Biochemist: The target is an anti-anti-sigma factor from Amycolatopsis: MTALRAIWTTPDPRTLRGALSGDLDQVTGDDLLTELTAQLTPGLDDVRLDCGTLGHCDSYGLSILLMIARRVRASGANLHLDERPPELERLLHQTRTLDFLTARAPAE

The starting binder is this nanobody: EVQLLESGGGEVQPGGSLRLSCAASGFTVRTSILSWYRQAPGKQREWVSIIFLDDITTYAESVKGRFTISRDNAKNTLYLQMSSLRAEDTAVYYCARGPPSARNIFSEKSQYWGQGTLVTVKP

This is the structural model for those sequences.
């Protein structure tokens, strides 16, 4: 299945979690960005994307993840990409994007 | 028809500078993810730099701090400004639309390539 689904939960008052399944690409990426943005609330410390069942991620999908990271950081929270599949890990390493994606929000 | 045309290559002394250009047609540079790659003689093509939709840029470790990727949306053109050039930077440089995917970082199915421009850094 190529359609992307995200299941949003709040495991505690300062954490937003999204469990991702399906493909992250030009067809699905804009909807993910929109959904995540709608879930962001003031006071979150952490946004956790569980990537364990994420399928294909192409360059558009990666650009969406970078935009998500920027928005999460601007809200004062930290983004985490949990359970990254090996293919995603390789893409992030080869493009040098992992540090940007997981950078902590500035303290001051 | 999507087309990419690199230019600006040439011979340069070590420590010198060059600016490569990639003229794009058939698509809009502003709304695209664009990359530079290079291929040295006898080696596989390697990724050099990428510019994402939100103008976030990343670089291969070997060029970080020396190369700058940018784009001019009015001219629909991608650039690579190279400085502090070294002999190991000698390669044919290619621009590409669409960075590597998780399944195949060099897949032609997800990327369009230019014809390349040769950069030679004299020993």

Structural biologist: All the structures and binding outcomes we discuss are computed predictions, not measurements.

Biochemist: Numbering sequentially along each chain, the first candidate is G98→I in the binder's CDR3, where glycine just grazes target S59. Is it predicted to improve or worsen binding?

Structural biologist: Improve it, so this becomes the parent sequence. Isoleucine also only grazes S59, but nearby binder P100 now rests against target Q26 and Y60, with a backbone hydrogen bond to Y60. Binder L53 loses its hydrogen bond to target S63, and binder T58 its contact with target R96. Replacing a flexible glycine probably helps by shaping the loop.

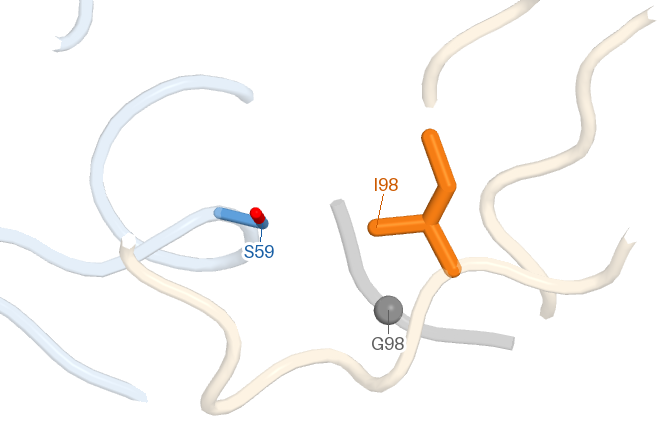
G98→I near target S59, with the old side chain gray, the new one orange and the target's residues blue. Only one of the repeated predictions is pictured each time, with dashes for its possible hydrogen bonds; the text counts only contacts that most of the models share.

Biochemist: In CDR2, binder I56 lies against target L66, R70 and F100. Does I56→L improve modelled binding, or is it a liability?

Structural biologist: It's a predicted liability, so isoleucine stays. Leucine keeps target L66 and F100 but loses R70, although binder D54 and T58 gain packing on target R70 and R96, respectively. The two side chains are the same size, so the position of the branch seems to matter.

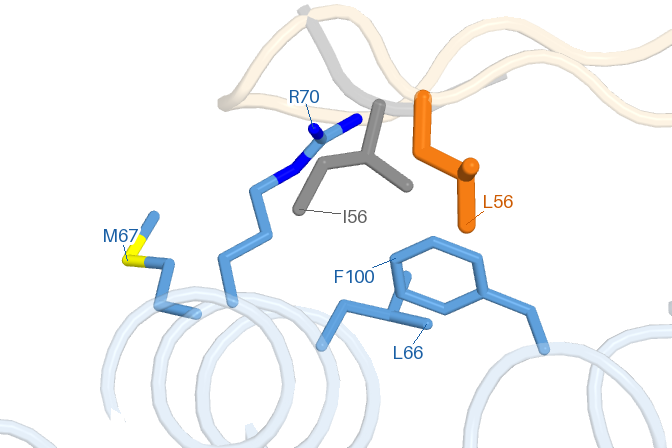
I56→L among target L66, M67, R70 and F100.

Biochemist: Binder D54 touches target M67 and holds target R70 through a salt bridge and a backbone hydrogen bond. Is predicted binding gained or reduced with D54→E?

Structural biologist: Gained, and the change joins the parent sequence. Glutamate keeps those contacts and adds a salt bridge to target R71, while binder L53 recovers its hydrogen bond to target S63. The extra methylene probably lets the negative charge reach both arginines on this helix.

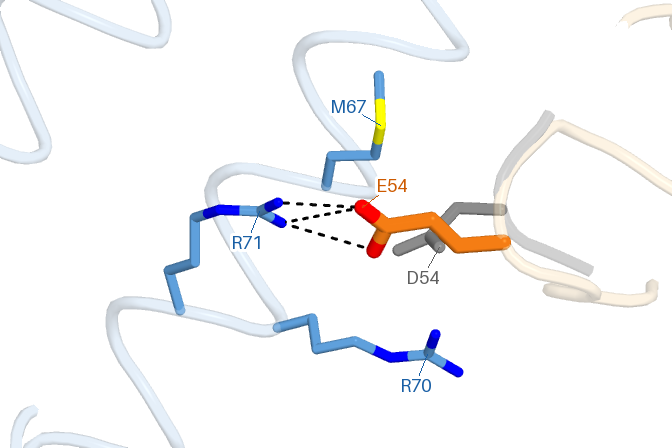
D54→E beside target M67, R70 and R71.

Biochemist: Can you tell me whether I56→V, shortening the binder side chain against target L66, R70 and F100, improves or worsens binding?

Structural biologist: It's predicted to worsen it, and is dropped. Valine touches the same residues, but binder L53 loses its hydrogen bond to target S63. Valine branches as isoleucine does, so branching alone seems insufficient; the shorter side chain may fill the space less snugly.

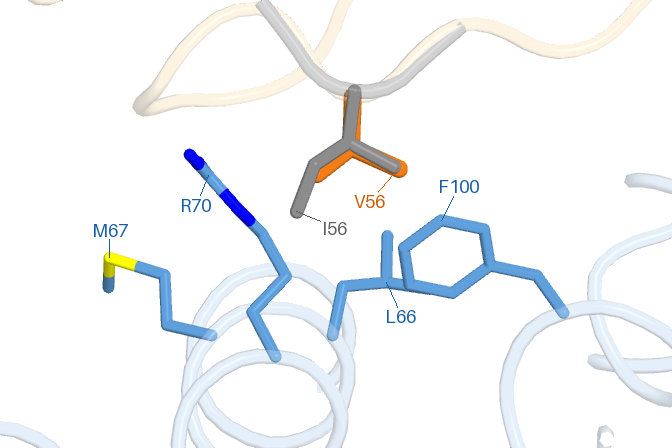
I56→V with target L66, M67, R70 and F100.

Biochemist: Binder I33, in CDR1, rests on target S59. Does I33→K improve binding, or is it a liability?

Structural biologist: It's a large liability in the prediction, so the parent sequence stands. Lysine still meets S59, but the hydrogen bond from binder L53 to target S63 goes. That hardly explains so large a drop. One possibility is the cost of partly burying a charge with no acidic partner.

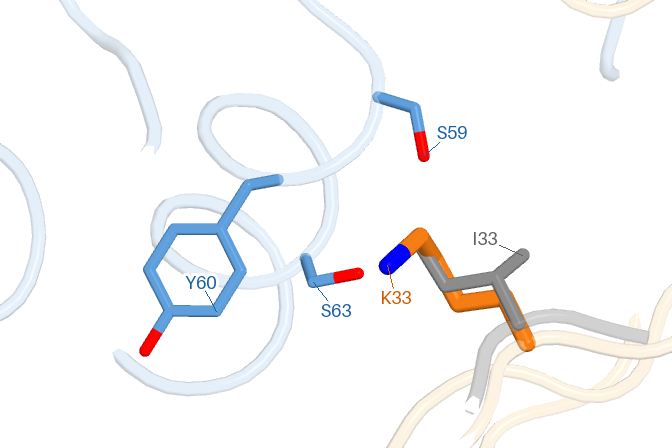
I33→K near target S59, Y60 and S63.

Biochemist: I56→W puts a large ring where binder isoleucine meets target L66, R70 and F100. Is computed binding gained or reduced?

Structural biologist: Greatly reduced, so isoleucine remains. Tryptophan adds target T97, and the backbone of binder Y59 bonds to target R96. However, binder E54 loses its salt bridge to target R70, while binder I50 and F52 come off target T95 and T97, respectively. The ring probably makes room by displacing its neighbours.

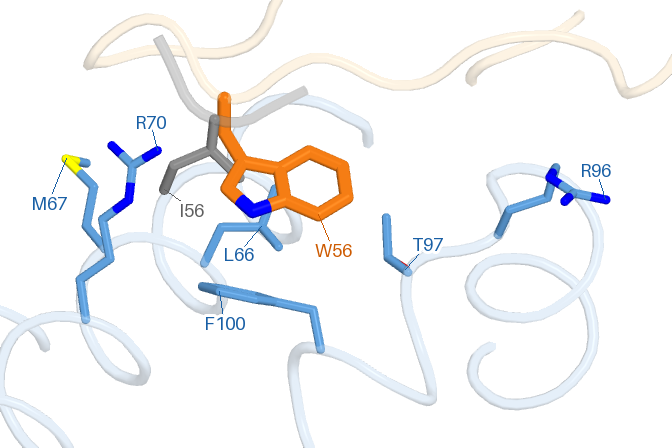
I56→W among target L66, M67, R70, R96, T97 and F100.

Biochemist: Binder L53 nestles against target Y60, S63 and M67, its backbone bonded to S63. Should we expect L53→T to improve or worsen binding?

Structural biologist: Worsen it sharply, so leucine is retained. Threonine keeps only the M67 contact and loses the hydrogen bond. It is probably too short and polar to span these successive turns of the target helix.

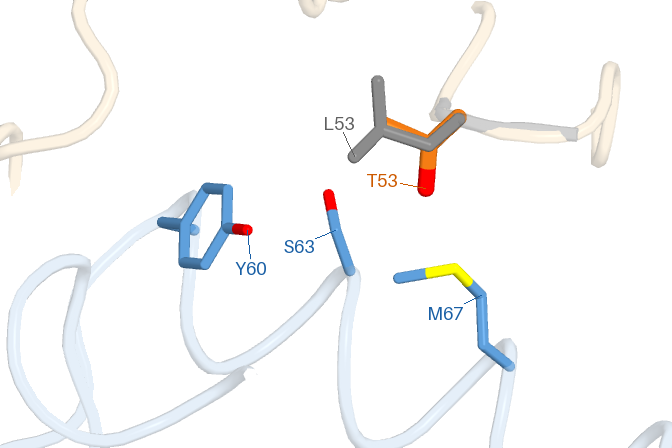
L53→T facing target Y60, S63 and M67.

Biochemist: Binder R103 contacts target H56 and D58, hydrogen-bonds to H56 and forms a salt bridge with target E87. Does R103→T improve modelled binding, or is it a liability?

Structural biologist: Neither; it looks neutral, and the parent sequence keeps arginine. Threonine retains only the D58 contact. Those polar interactions may earn little more than it costs to strip water from them and immobilize a long side chain.

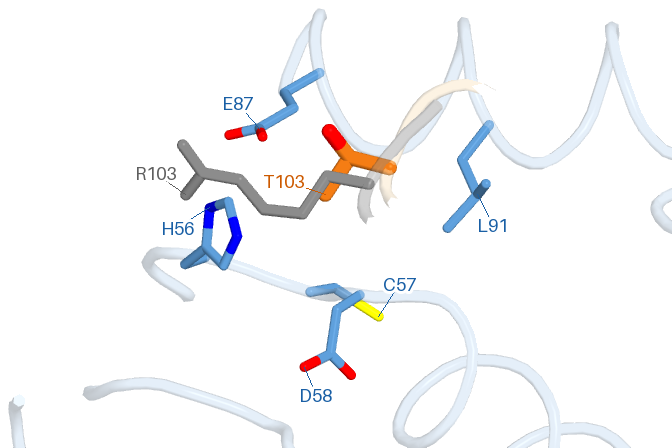
R103→T near target H56, C57, D58, E87 and L91.

Biochemist: The next candidate combines E54→Q, S101→R and R103→G. Binder E54 pairs with target R70 and R71, S101 skims target D58, and R103 engages target H56, D58 and E87. Is predicted binding gained or reduced?

Structural biologist: Reduced, and none is kept. Glutamine hydrogen-bonds to R70 but forms no salt bridges, and binder R101 and G103 hardly reach the target. Binder P100 and A102 lose backbone pairing with the target's S59–Y60 stretch, although binder I33 gains contact with Y60. Lost charge pairing and a looser CDR3 could both contribute.

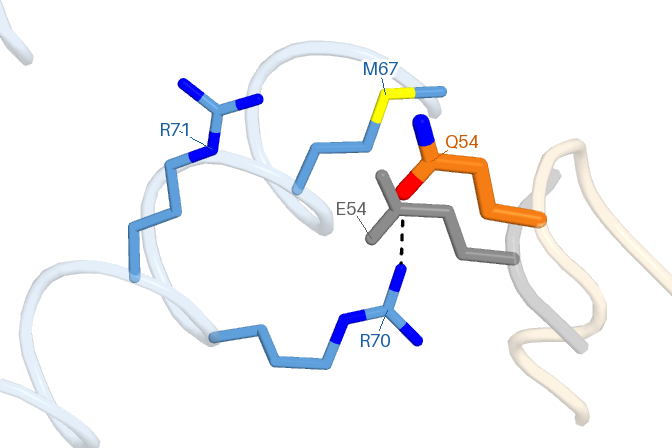
E54→Q beside target M67, R70 and R71.

Biochemist: Now take F52→W, P100→F and S107→A. Binder F52 covers target L62, S63, L66, T95 and T97; binder P100 meets target Q26 and Y60; binder S107 has no lasting contact. Does the set improve or worsen binding?

Structural biologist: It's predicted to improve it, and all three enter the parent sequence. The new rings keep their predecessors' partners, including position 100's backbone bonds to target S59 and Y60. Alanine makes no steady contact, and binder I50 eases off target T95. Larger rings might cover the same surfaces more fully, but this candidate can't assign credit to any one change.

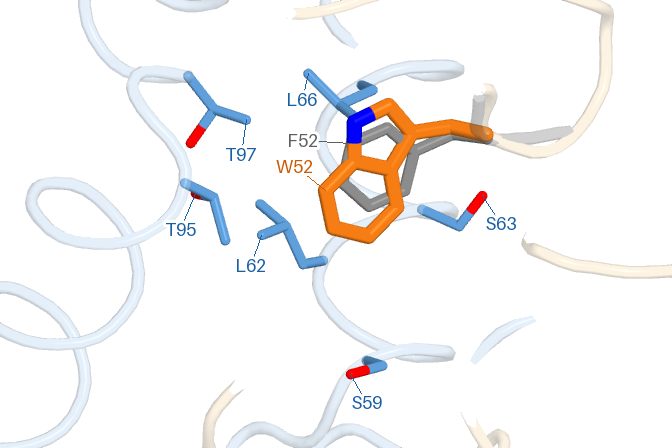
F52→W among target S59, L62, S63, L66, T95 and T97.

Biochemist: What about W52→Y, F100→V and A102→L in the binder? They replace those two rings and an alanine whose backbone bonds to target S59. Do they improve binding, or are they a liability?

Structural biologist: A severe predicted liability, so they are discarded. Tyrosine loses target T95 and T97, and binder T58 loses its hydrogen bond to the T95 backbone. Valine still touches target Q26 and Y60, and leucine keeps a backbone bond to S59. Disruption around T95, perhaps from tyrosine's hydroxyl, is plausible, but the CDR3 changes may share the blame.

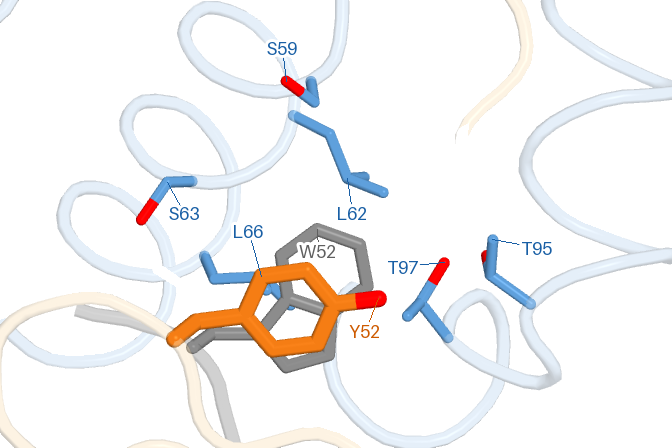
W52→Y with target S59, L62, S63, L66, T95 and T97.

Biochemist: Binder E54 bridges target R70 and R71, S101 brushes target D58, and A102 bonds to target S59. Is modelled binding gained or reduced with E54→Y, S101→D and A102→R?

Structural biologist: Heavily reduced, leaving the parent sequence as it is. Tyrosine lies against target L33, I64 and M67 but gives up the salt bridges, and binder R102 loses the S59 bonds. Binder W47 and T58 lose contacts with target T95, and binder L53 with M67. The new packing apparently can't offset such widespread losses, whichever change causes them.

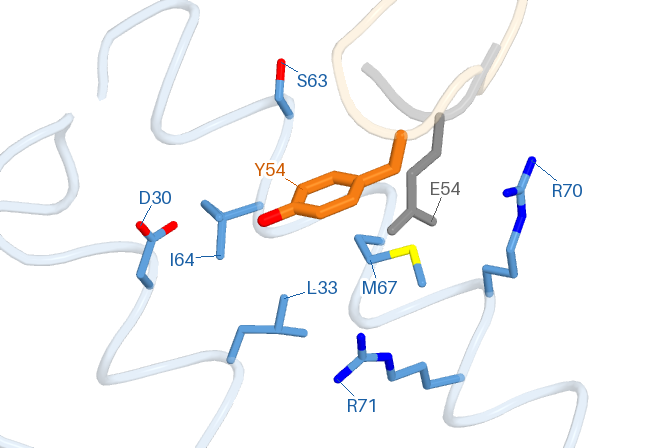
E54→Y near target D30, L33, S63, I64, M67, R70 and R71.

Biochemist: Back at binder I33, against target S59, can you tell me whether I33→Q improves or worsens predicted binding?

Structural biologist: Neither; it looks neutral and isn't adopted. Glutamine hydrogen-bonds to target S59 and S63, and the backbones of binder P99 and F100 gain bonds to S59. In exchange, binder A102 loses a bond to S59, and binder W52 its packing on S63. Since a polar residue is tolerated, lysine's problem is more likely its charge or length.

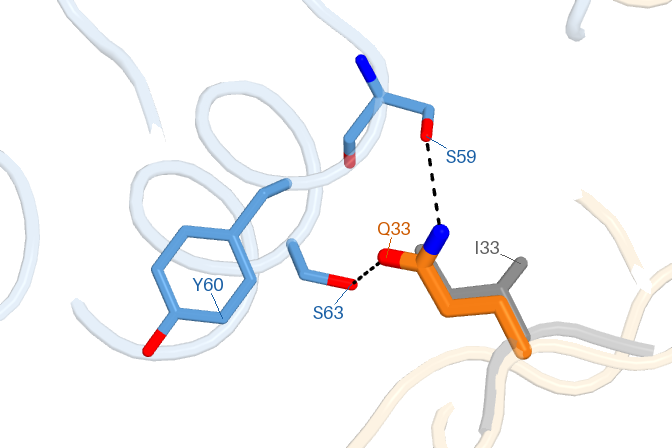
I33→Q beside target S59, Y60 and S63.

Biochemist: W52→F alone restores the binder's original ring against target L62, S63, L66, T95 and T97. Does it improve binding, or is it a liability?

Structural biologist: Neither; it's computed to be neutral, and tryptophan stays. Phenylalanine reaches the same residues, and binder I50 settles back on target T95. Either ring seems adequate, which suggests the earlier gain owes more to P100→F or S107→A. Position 100 is likelier because it touches the target, but neither change is isolated.

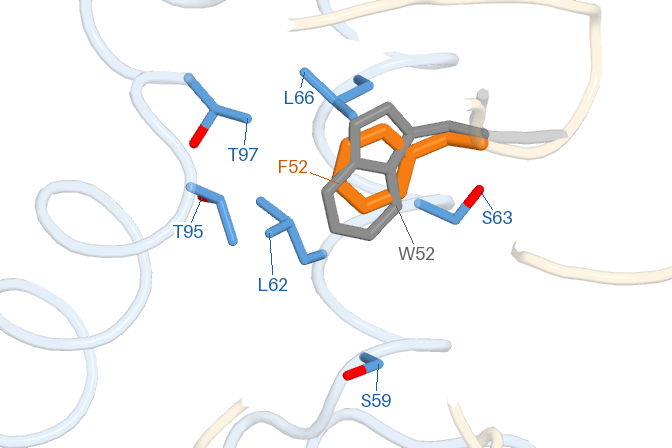
W52→F among target S59, L62, S63, L66, T95 and T97.

Biochemist: Binder D55 makes only glancing contact with target R70. Is predicted binding gained or reduced with D55→P?

Structural biologist: Reduced, so aspartate remains. Proline's backbone accepts a hydrogen bond from R70, but binder T58 loses its bond to target T95. Proline's restricted geometry may distort the CDR2 turn and shift the strand that follows.

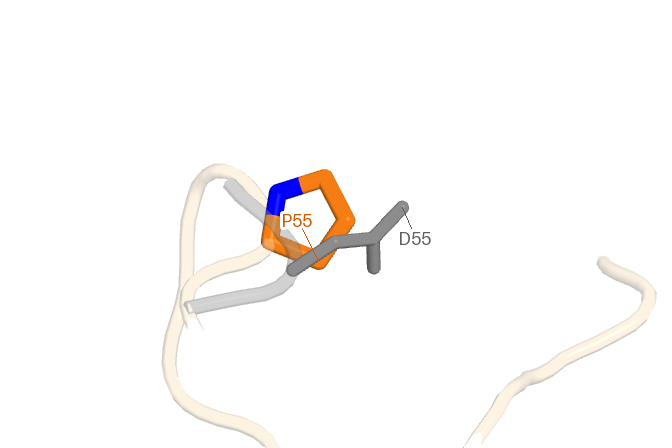
D55→P in the binder, with no target residue close enough to be drawn.

Biochemist: Binder S101 scarcely reaches target D58. Is S101→T expected to improve or worsen binding?

Structural biologist: Neither; it comes out about the same, and the parent sequence keeps serine. Threonine's contact with D58 is just as marginal, so its extra methyl probably has nothing to press against.

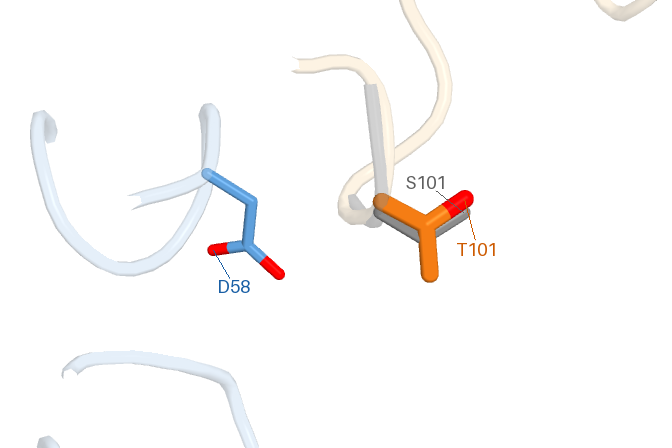
S101→T near target D58.

Biochemist: Consider I50→A, W52→L and P99→Q. Binder I50 and P99 lightly brush target T95 and S59, respectively, while W52 spans the patch around target L66 and T95. Do these improve modelled binding, or are they a liability?

Structural biologist: A major predicted liability, and none carries forward. The binder can't be placed reliably on the target, so there are no new contacts to interpret. Shrinking two neighbouring hydrophobic side chains may hollow out the binding surface, and removing proline may loosen CDR3.

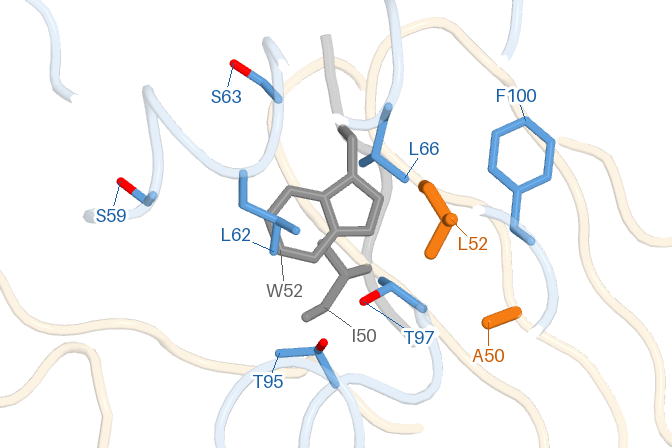
W52→L and I50→A with target S59, L62, S63, L66, T95, T97 and F100.

Biochemist: Another candidate has W52→F, I98→P and N104→S. Binder W52 covers that same patch, I98 grazes target S59, and N104 skims target R90 and Q94. Is computed binding gained or reduced?

Structural biologist: Reduced, so the parent sequence holds. Phenylalanine misses target T95, proline still grazes S59, and serine has no stable contact. Binder I33 and I50 gain packing, but binder F100 loses its hold on target Y60, and A102 its backbone pairing with S59. Since W52→F alone looks neutral, I suspect the CDR3 changes, perhaps proline bending the loop.

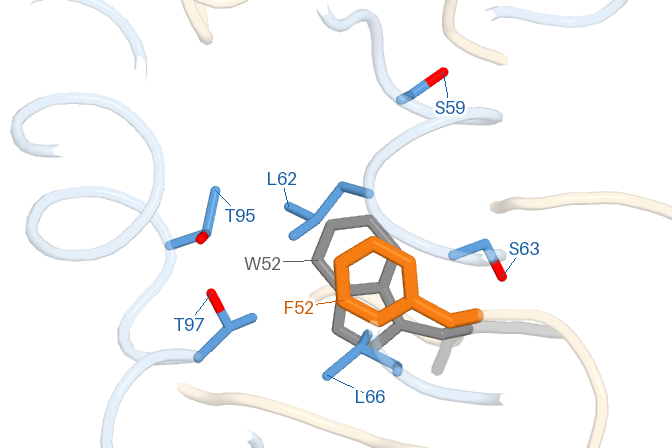
W52→F facing target S59, L62, S63, L66, T95 and T97.

Biochemist: Binder I56 now sits against target L66, M67, R70 and F100. Does I56→Y improve or worsen binding?

Structural biologist: It's predicted to worsen it, and isn't kept. Tyrosine holds only target L66 and F100. Binder W52 also loses target S63 and T97, and binder L53 its bond to S63. As with leucine, valine and tryptophan, the likely problem is a shape that fits less well than isoleucine's.

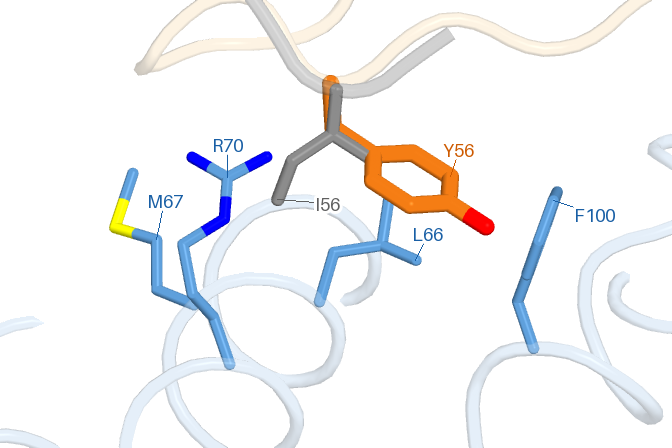
I56→Y among target L66, M67, R70 and F100.

Biochemist: Which candidate is best overall?

Structural biologist: The one carrying F52→W, D54→E, G98→I, P100→F and S107→A. Its predicted binding is far better than the starting nanobody's, and its interface is modelled with confidence. Its sequence is: EVQLLESGGGEVQPGGSLRLSCAASGFTVRTSILSWYRQAPGKQREWVSIIWLEDITTYAESVKGRFTISRDNAKNTLYLQMSSLRAEDTAVYYCARIPFSARNIFAEKSQYWGQGTLVTVKP

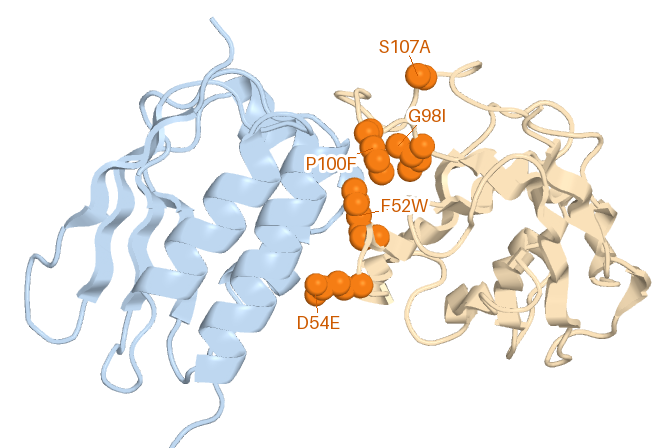
The whole final complex, with the target pale blue, the binder pale orange and side chains that differ from the start as orange spheres.

Biochemist: So what does this target want from a binder?

Structural biologist: The predictions favor a closely fitted hydrophobic CDR2 against the target helix bearing S63, L66 and M67. That means tryptophan or phenylalanine at binder position 52, leucine at 53 and isoleucine at 56. Beside them, they favor glutamate at 54, long enough to reach target R70 and R71. Binder T58 bonds to the backbone of target T95, while framework residues W47 and E61 meet target R96.

In the binder's CDR3, they favor isoleucine at 98, probably phenylalanine at 100, and a loop shape that lets the backbone at 100 and 102 pair with the target's S59–Y60 stretch. Binder positions 101 and 103 tolerate threonine, and 33 tolerates glutamine.

They argue against lysine at binder position 33, a short polar residue at 53, proline at 55, and resizing or reshaping 56. Less certainly, because the changes come in groups, they also disfavor removing the charge at 54, shrinking 50 and 52 together, and putting proline at 98.